A helical minibinder against a GNAT acetyltransferase domain

A histidine on one of the target's strands distinguished this site: a phenylalanine, a glutamine and a methionine from the binder all rested against it. The target was an acetyltransferase (GNAT) domain-containing protein from Gammaproteobacteria, and the binder was an 82-residue chain with four helices.

Target sequence: MICPPQPLSEQHITDDFYCGHASLNQWLKKRAPKAARIGHSARTFVVCDQDQRVLAYYALASGSVNREDVPNKVARNTPDPVPVVLLARLAVDQSMAGRGMGRGLLKDAFLRVYSAAEQIGIRAILVHAIDEQARSFYVKHGFYDSPTHELTLMLTISEIEKEWISSP

Starting binder: SEEERKERKKKLSEEYQEKIIEVLDDEEIKKKAEEFLEKQKKAGSIAFLPFVQMVQNQNIESDETQDKIEELYEENQKEFKQ

In silico complex, binder last:
Amino acid sequence: MICPPQPLSEQHITDDFYCGHASLNQWLKKRAPKAARIGHSARTFVVCDQDQRVLAYYALASGSVNREDVPNKVARNTPDPVPVVLLARLAVDQSMAGRGMGRGLLKDAFLRVYSAAEQIGIRAILVHAIDEQARSFYVKHGFYDSPTHELTLMLTISEIEKEWISSP
Amino acid sequence: SEEERKERKKKLSEEYQEKIIEVLDDEEIKKKAEEFLEKQKKAGSIAFLPFVQMVQNQNIESDETQDKIEELYEENQKEFKQ
């Protein structure tokens, strides 16, 4: 039985988490609990089994980018700097590979960011893919490449609304 | 002025990118970070967020180094918002 994404807390067991990237494994185990405490820059959300073992996670952080450094469709009618949400990390345990878990994490992240954007001026989600496989995953789900930053991708709040919120 | 604001933001990004490179102790990771900056300069786009994300995706074993990077990120974002 798989639980929907929820905020990381002390009850969650991360010891056995393993994806294909050591940095993502280590961050969940060593750094995410620190970041889950009050006032930190990143928020971590986890998918668990019924034994509280983490099967997948993503992390969100707030950020701002120069208007000049984003495509016009992101920059038009926005403040400078442009407020964004960073999809700082997204990882799926190897036991869950090939089951649509990554898409499920993205959907949850998009809904959460969209809800926040209704109340504050968030313009886009920005992600820097850890490798080409990750880039392909994000492109498949609607992100577009930065013309100037290798492996950096963006998706506007308007695009999230159109493709993930308004499309039943 | 608009030109002064753009120049300030560019200098701020360059400043913090250099600070992050200075705290890196793995030479391979440092070389990747420097290569990323060179690509930004050739593209005419100096952007801190893609840079720091690229660095944080590296397998940085030192908790102290990761703490310093996170502190620099937070400092940059506070100054960046004016």

That histidine was the target's His128. Each round altered the incumbent, the best binder so far, beginning with the starting design. All structures, and all verdicts on binding, came from computation rather than measurement.

1. Changing Glu2 to Lys, Ala43 to Ser and Gln56 to Leu reduced predicted binding. The binder adopted a different pose, in which Leu56, on helix 3, met the target's Ile38 and hydrogen-bonded through its backbone to target Arg89. Position 2 no longer put a negative charge near target Glu68, and position 43 lost contact with target Thr148. No single change could be blamed.

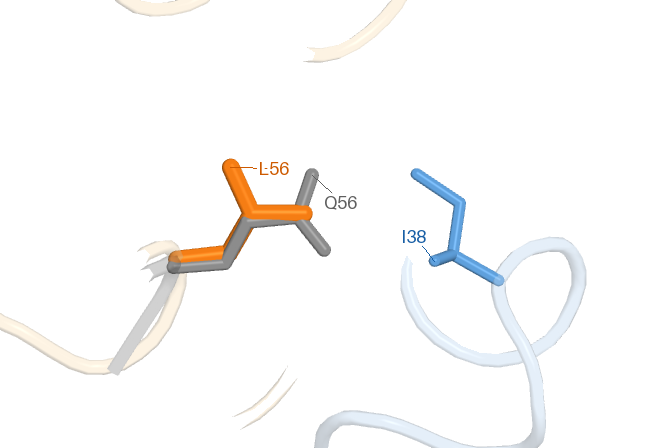
Gln56 to Leu near target Ile38, with the old binder laid onto the new pose, the old side chain gray, the new one orange and the target blue. These views use one predicted model apiece and draw its polar contacts as dashes; a bond that most other predictions lack is treated as absent in the text.

2. With Gln53 to Glu, on helix 3, predicted affinity decreased. Both side chains lay against the target's Leu86 and His128, which suggested that the shape fitted but a charge was costly there. Farther away, binder Lys6 lost its salt bridge to target Glu68.

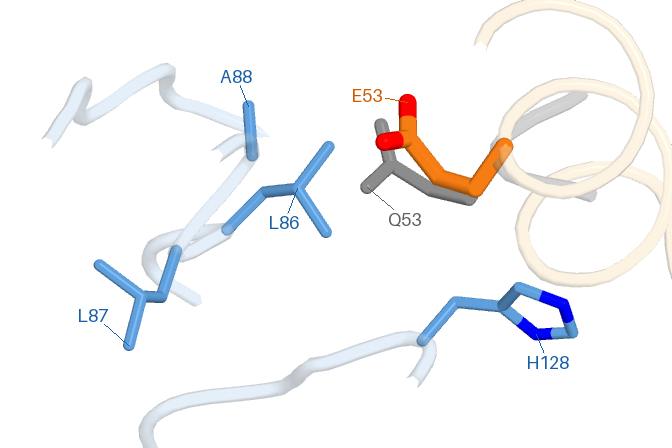
Gln53 to Glu beside target Leu86, Ala88 and His128.

3. Asp67 to Tyr, on helix 4, brought a large predicted loss. The aspartate had formed salt bridges with the target's Arg31 and Lys34, which a neutral ring could not replace. The variant could not be placed reliably on the target, so its contacts were unknown.

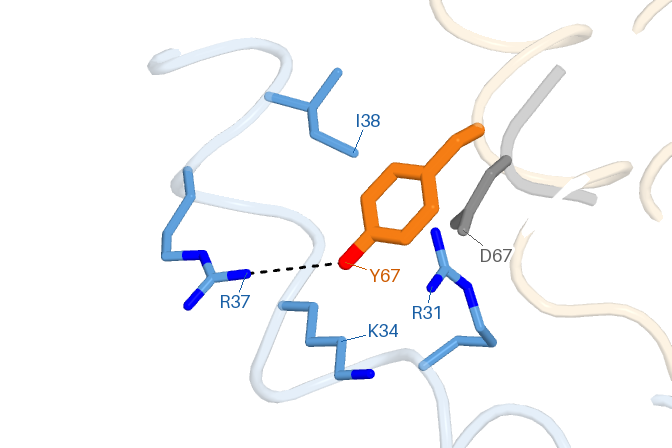
Asp67 to Tyr with target Arg31, Lys34, Arg37 and Ile38.

4. The variant changing Asp67 to Met was expected to be a weaker binder. Methionine only grazed the target's Arg31, and the bridge from binder Lys6 to target Glu68 also disappeared. Since a flexible chain and a ring both fell short, the negative charge probably mattered here.

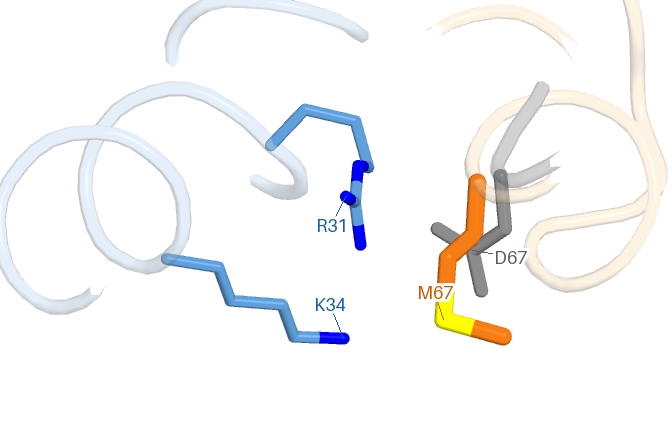
Asp67 to Met with target Arg31 and Lys34.

5. Gln56 to Phe, Asp63 to Ile and Tyr73 to Phe together greatly reduced predicted binding, leaving no dependable model of the complex. On helix 4, Tyr73 had touched target Leu86 and hydrogen-bonded to the backbone of target Ser62, and phenylalanine lacked the hydroxyl for that bond. Gln56 and Asp63 had only brushed the target's Arg89 and Arg31, respectively. The three effects could not be separated.

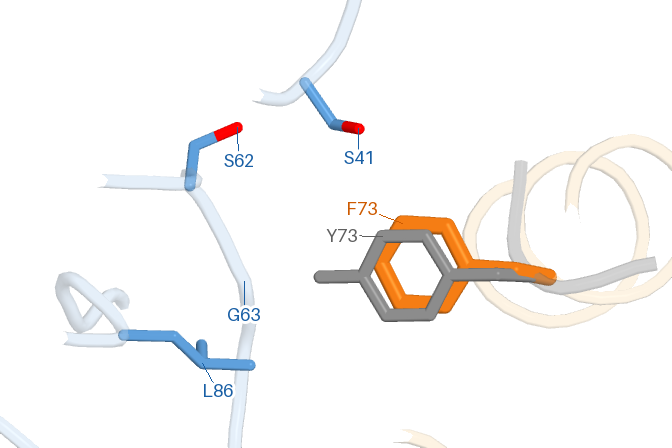
Tyr73 to Phe near target Ser62, Gly63 and Leu86.

6. Combining Gln53 to His, Met54 to Phe and Phe80 to Tyr gave a predicted loss. Binder His53 added a hydrogen bond to the backbone of target Ala88, and Phe54 stayed against target His128. On helix 4, Tyr80 hydrogen-bonded to target Asn66 but gave up packing against target Ser64 and Val65, while binder Ser45 lost its bond to target His149. The new bonds apparently did not repay these losses.

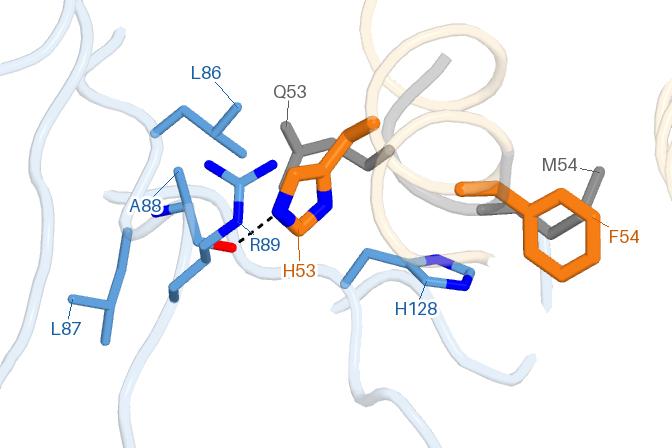
Gln53 to His and Met54 to Phe around target Leu86, Ala88 and His128.

7. Glu74 to Gln, on helix 4, left predicted binding essentially unchanged, and the change was not kept. Either residue merely skirted the target loop around Ser41. Binder Lys6 again lost its bridge to target Glu68, hinting that this pairing was dispensable.

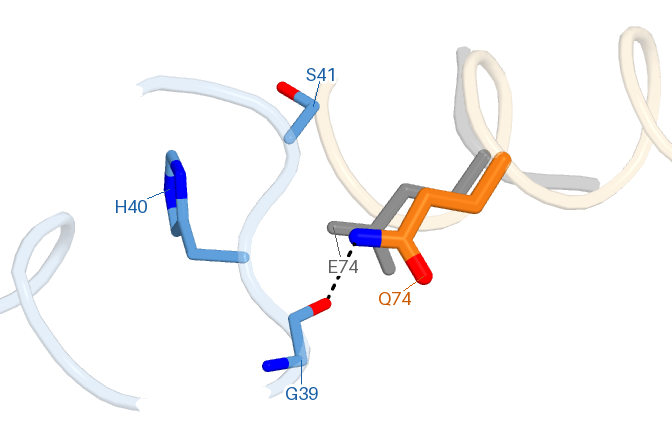
Glu74 to Gln beside target Gly39, His40 and Ser41.

8. With Glu2 to Lys, Phe36 to Thr and Asn57 to Gln, predicted affinity increased, and this variant became the incumbent. On helix 3, the longer Gln57 kept the contacts with target Ser23 and Ile130 and also reached target His128, touching it and hydrogen-bonding to its backbone. Lys2 removed a likely repulsion from target Glu68, while Thr36, on helix 2, gave up the old ring's contact with that histidine. Any of the three could have contributed.

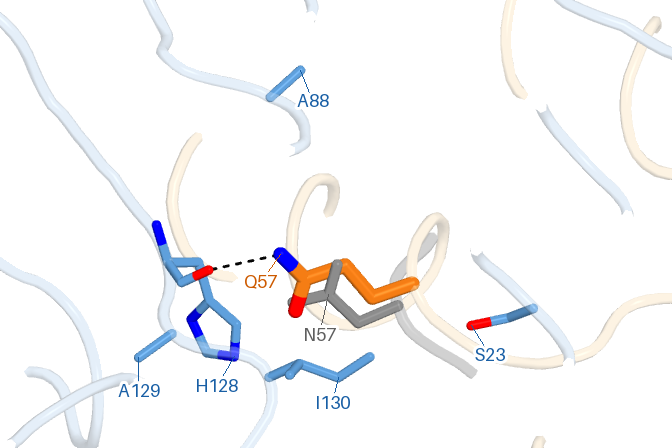
Asn57 to Gln among target Ser23, His128 and Ile130.

9. Changing Gln40 to His, on helix 2, decreased predicted affinity. Both residues leaned on the target's His149, and new hydrogen bonds even appeared elsewhere. The contacts did not explain the result.

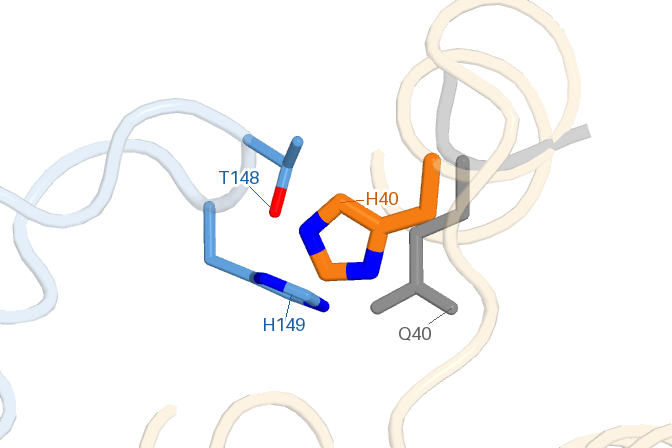
Gln40 to His beside target Thr148 and His149.

10. Gln56 to Tyr produced what was expected to be a much weaker binder, with no trustworthy pose. Gln56 had bonded to target Arg89 through its backbone, which tyrosine could in principle also do. A bulky, less polar side chain may have disturbed the fit, a reading consistent with the leucine and phenylalanine of rounds 1 and 5.

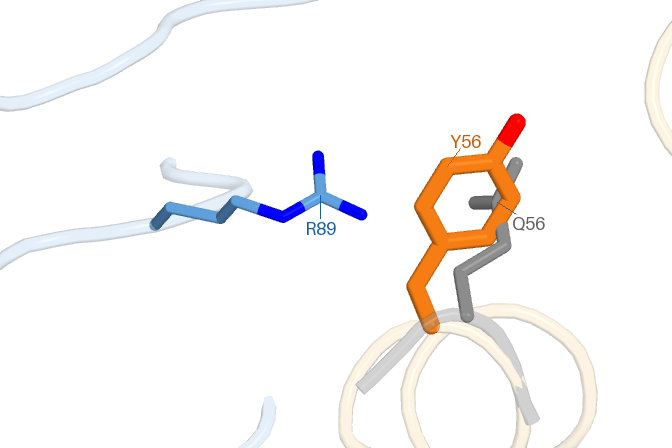
Gln56 to Tyr near target Arg89, with the variant laid onto the earlier design's pose.

11. After Glu70 to Tyr, on helix 4, predicted binding was sharply reduced. A salt bridge to target Arg31 gave way to glancing contact with the target's Gly39, His40 and Ser41, and binder Asp63 lost its own bridge to that arginine. As at position 67, this basic patch seemed to need an acidic partner.

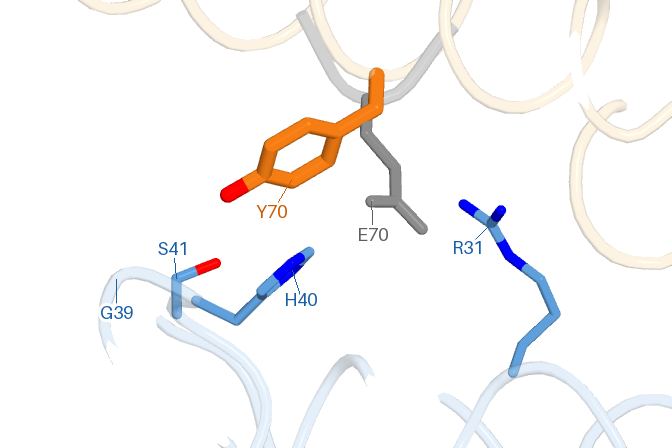
Glu70 to Tyr with target Arg31, Gly39, His40 and Ser41.

12. Lys6 to Ser, on helix 1, yielded a predicted gain and was carried forward. In the incumbent, the lysine had lain against target Glu68 without a salt bridge, whereas serine hydrogen-bonded to it. A short hydroxyl side chain was plausibly easier to hold in place than a long, mobile one.

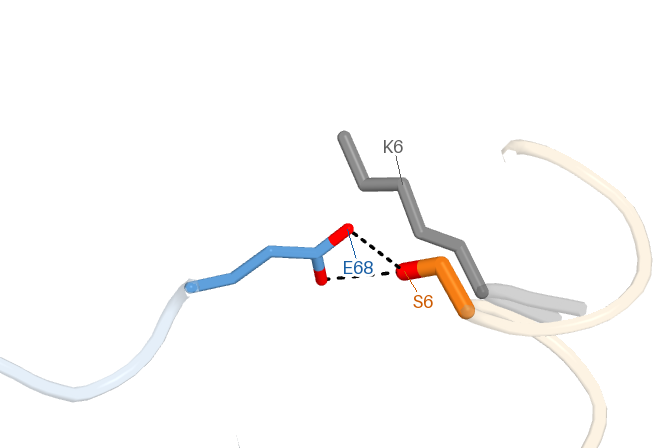
Lys6 to Ser beside target Glu68.

13. Reverting Thr36 to Phe reduced predicted binding. Threonine had made no lasting contact, and the restored ring only skimmed the target's His128 and Glu150. This suggested that threonine had contributed in round 8, although the contacts did not show why.

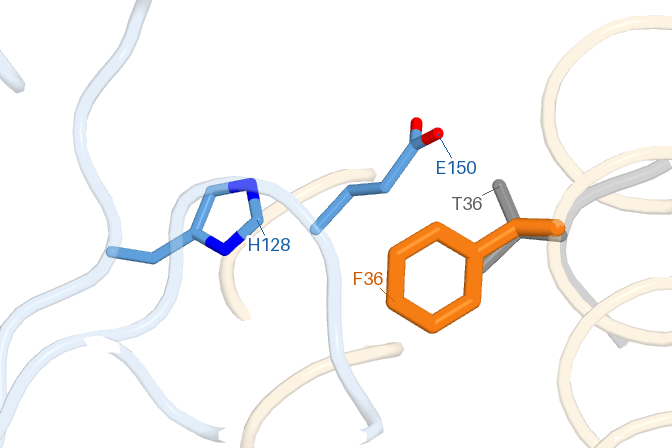
Thr36 to Phe near target His128 and Glu150.

14. With Gln53 to Arg, predicted affinity decreased steeply. Arginine hydrogen-bonded to the backbone of target Ala88, but left target Leu86 and brought its charge close to target Arg89. Binder Leu49 also came away from target Gly63 and Ser64. Repulsion and extra length were likely causes, at a position where glutamate had also fared worse than neutral glutamine.

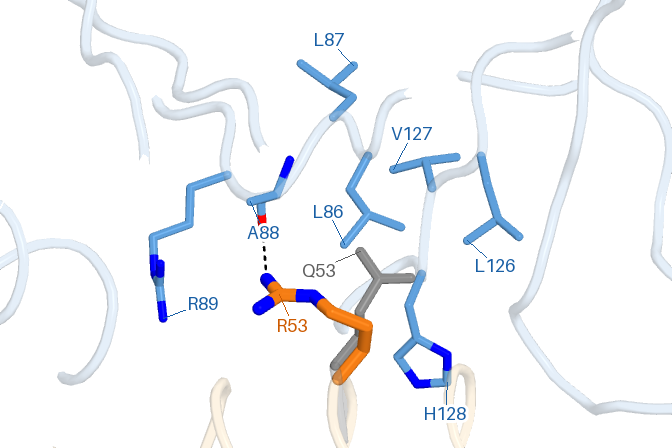
Gln53 to Arg among target Leu86, Ala88, Arg89 and His128.

15. Tyr73 to Leu resulted in a predicted loss. Leucine kept neither the hydrogen bond to the backbone of target Ser62 nor the contact with target Leu86, from which binder Leu49 also withdrew. Tyrosine's reach and hydroxyl probably both counted, in keeping with round 5.

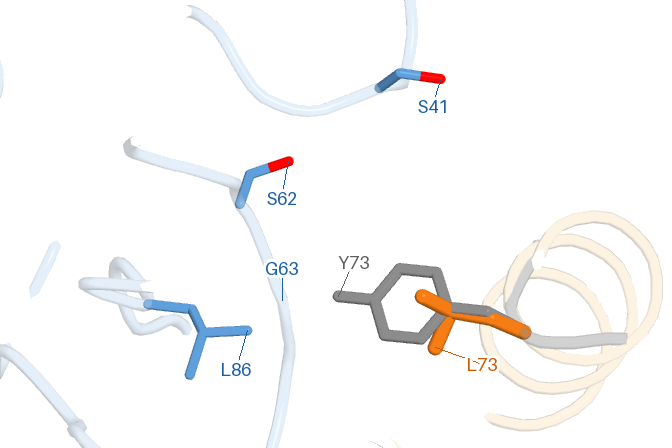
Tyr73 to Leu near target Ser62, Gly63 and Leu86.

16. Changing Lys9 to Leu, on helix 1, improved predicted binding and made a new incumbent. Leucine surrendered a salt bridge to target Asp80, stayed against target Asn66 and added contact with target Pro81. Nearby, binder Arg5 settled against that aspartate, and the backbone of binder Ser6 bonded to the asparagine. Nonpolar packing on the proline ring may have been worth more than the ion pair.

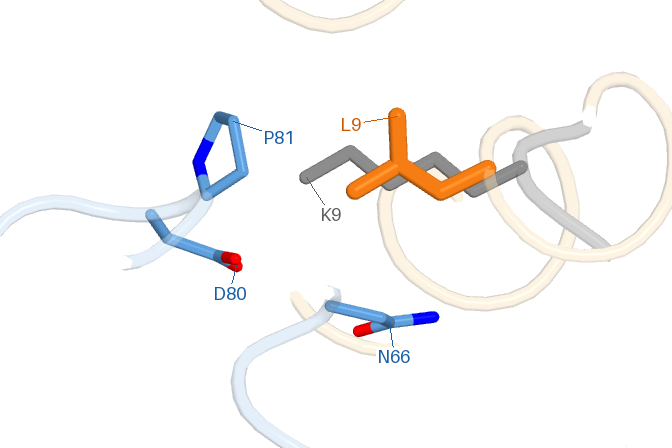
Lys9 to Leu with target Asn66, Asp80 and Pro81.

17. Glu75 to Lys, on helix 4, made no appreciable difference to predicted binding, and the incumbent stayed. Neither side chain engaged the target consistently, which probably explained why reversing the charge was tolerated.

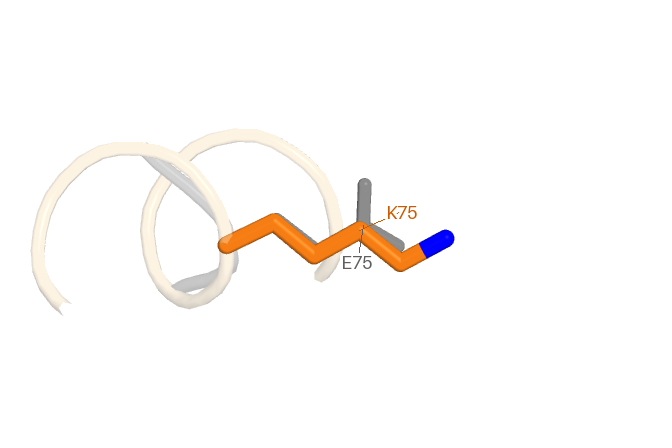
Glu75 to Lys, with no target residue near enough to be drawn.

The best design was that of round 16, which was expected to be a far stronger binder than the start and had a confidently modelled interface. It carried Glu2 to Lys, Lys6 to Ser, Lys9 to Leu, Phe36 to Thr and Asn57 to Gln.

Final binder: SKEERSERLKKLSEEYQEKIIEVLDDEEIKKKAEETLEKQKKAGSIAFLPFVQMVQQQNIESDETQDKIEELYEENQKEFKQ

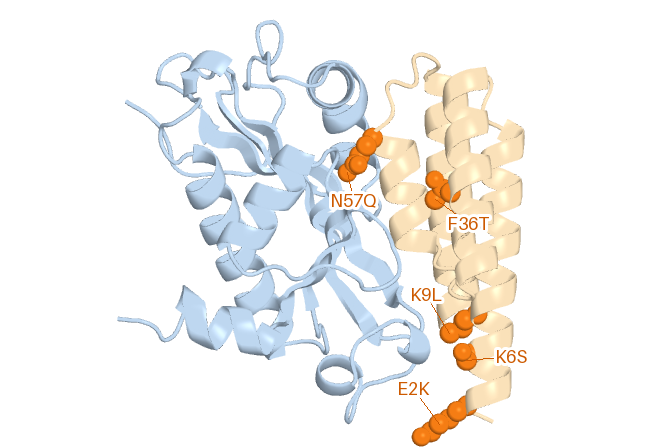
The final complex, with the target pale blue, the binder pale orange and the side chains that differ from the start as orange spheres.

The predictions favored acidic side chains at binder positions 67 and 70, facing the target's Arg31 and Lys34 patch. Around target His128 they favored neutral glutamines at 53 and 57, though the latter was never tested alone, and threonine over phenylalanine at 36. They also preferred tyrosine at 73 to reach the backbone of target Ser62, a small polar residue at 6 beside target Glu68, and leucine at 9 against target Pro81. Binder Leu49, Pro50, Met54 and Phe80 supplied further nonpolar packing, without being tested individually. The predictions disfavored removing either acid, placing a charge at 53, shortening 73, or introducing histidine at 40 or a bulky ring at 56.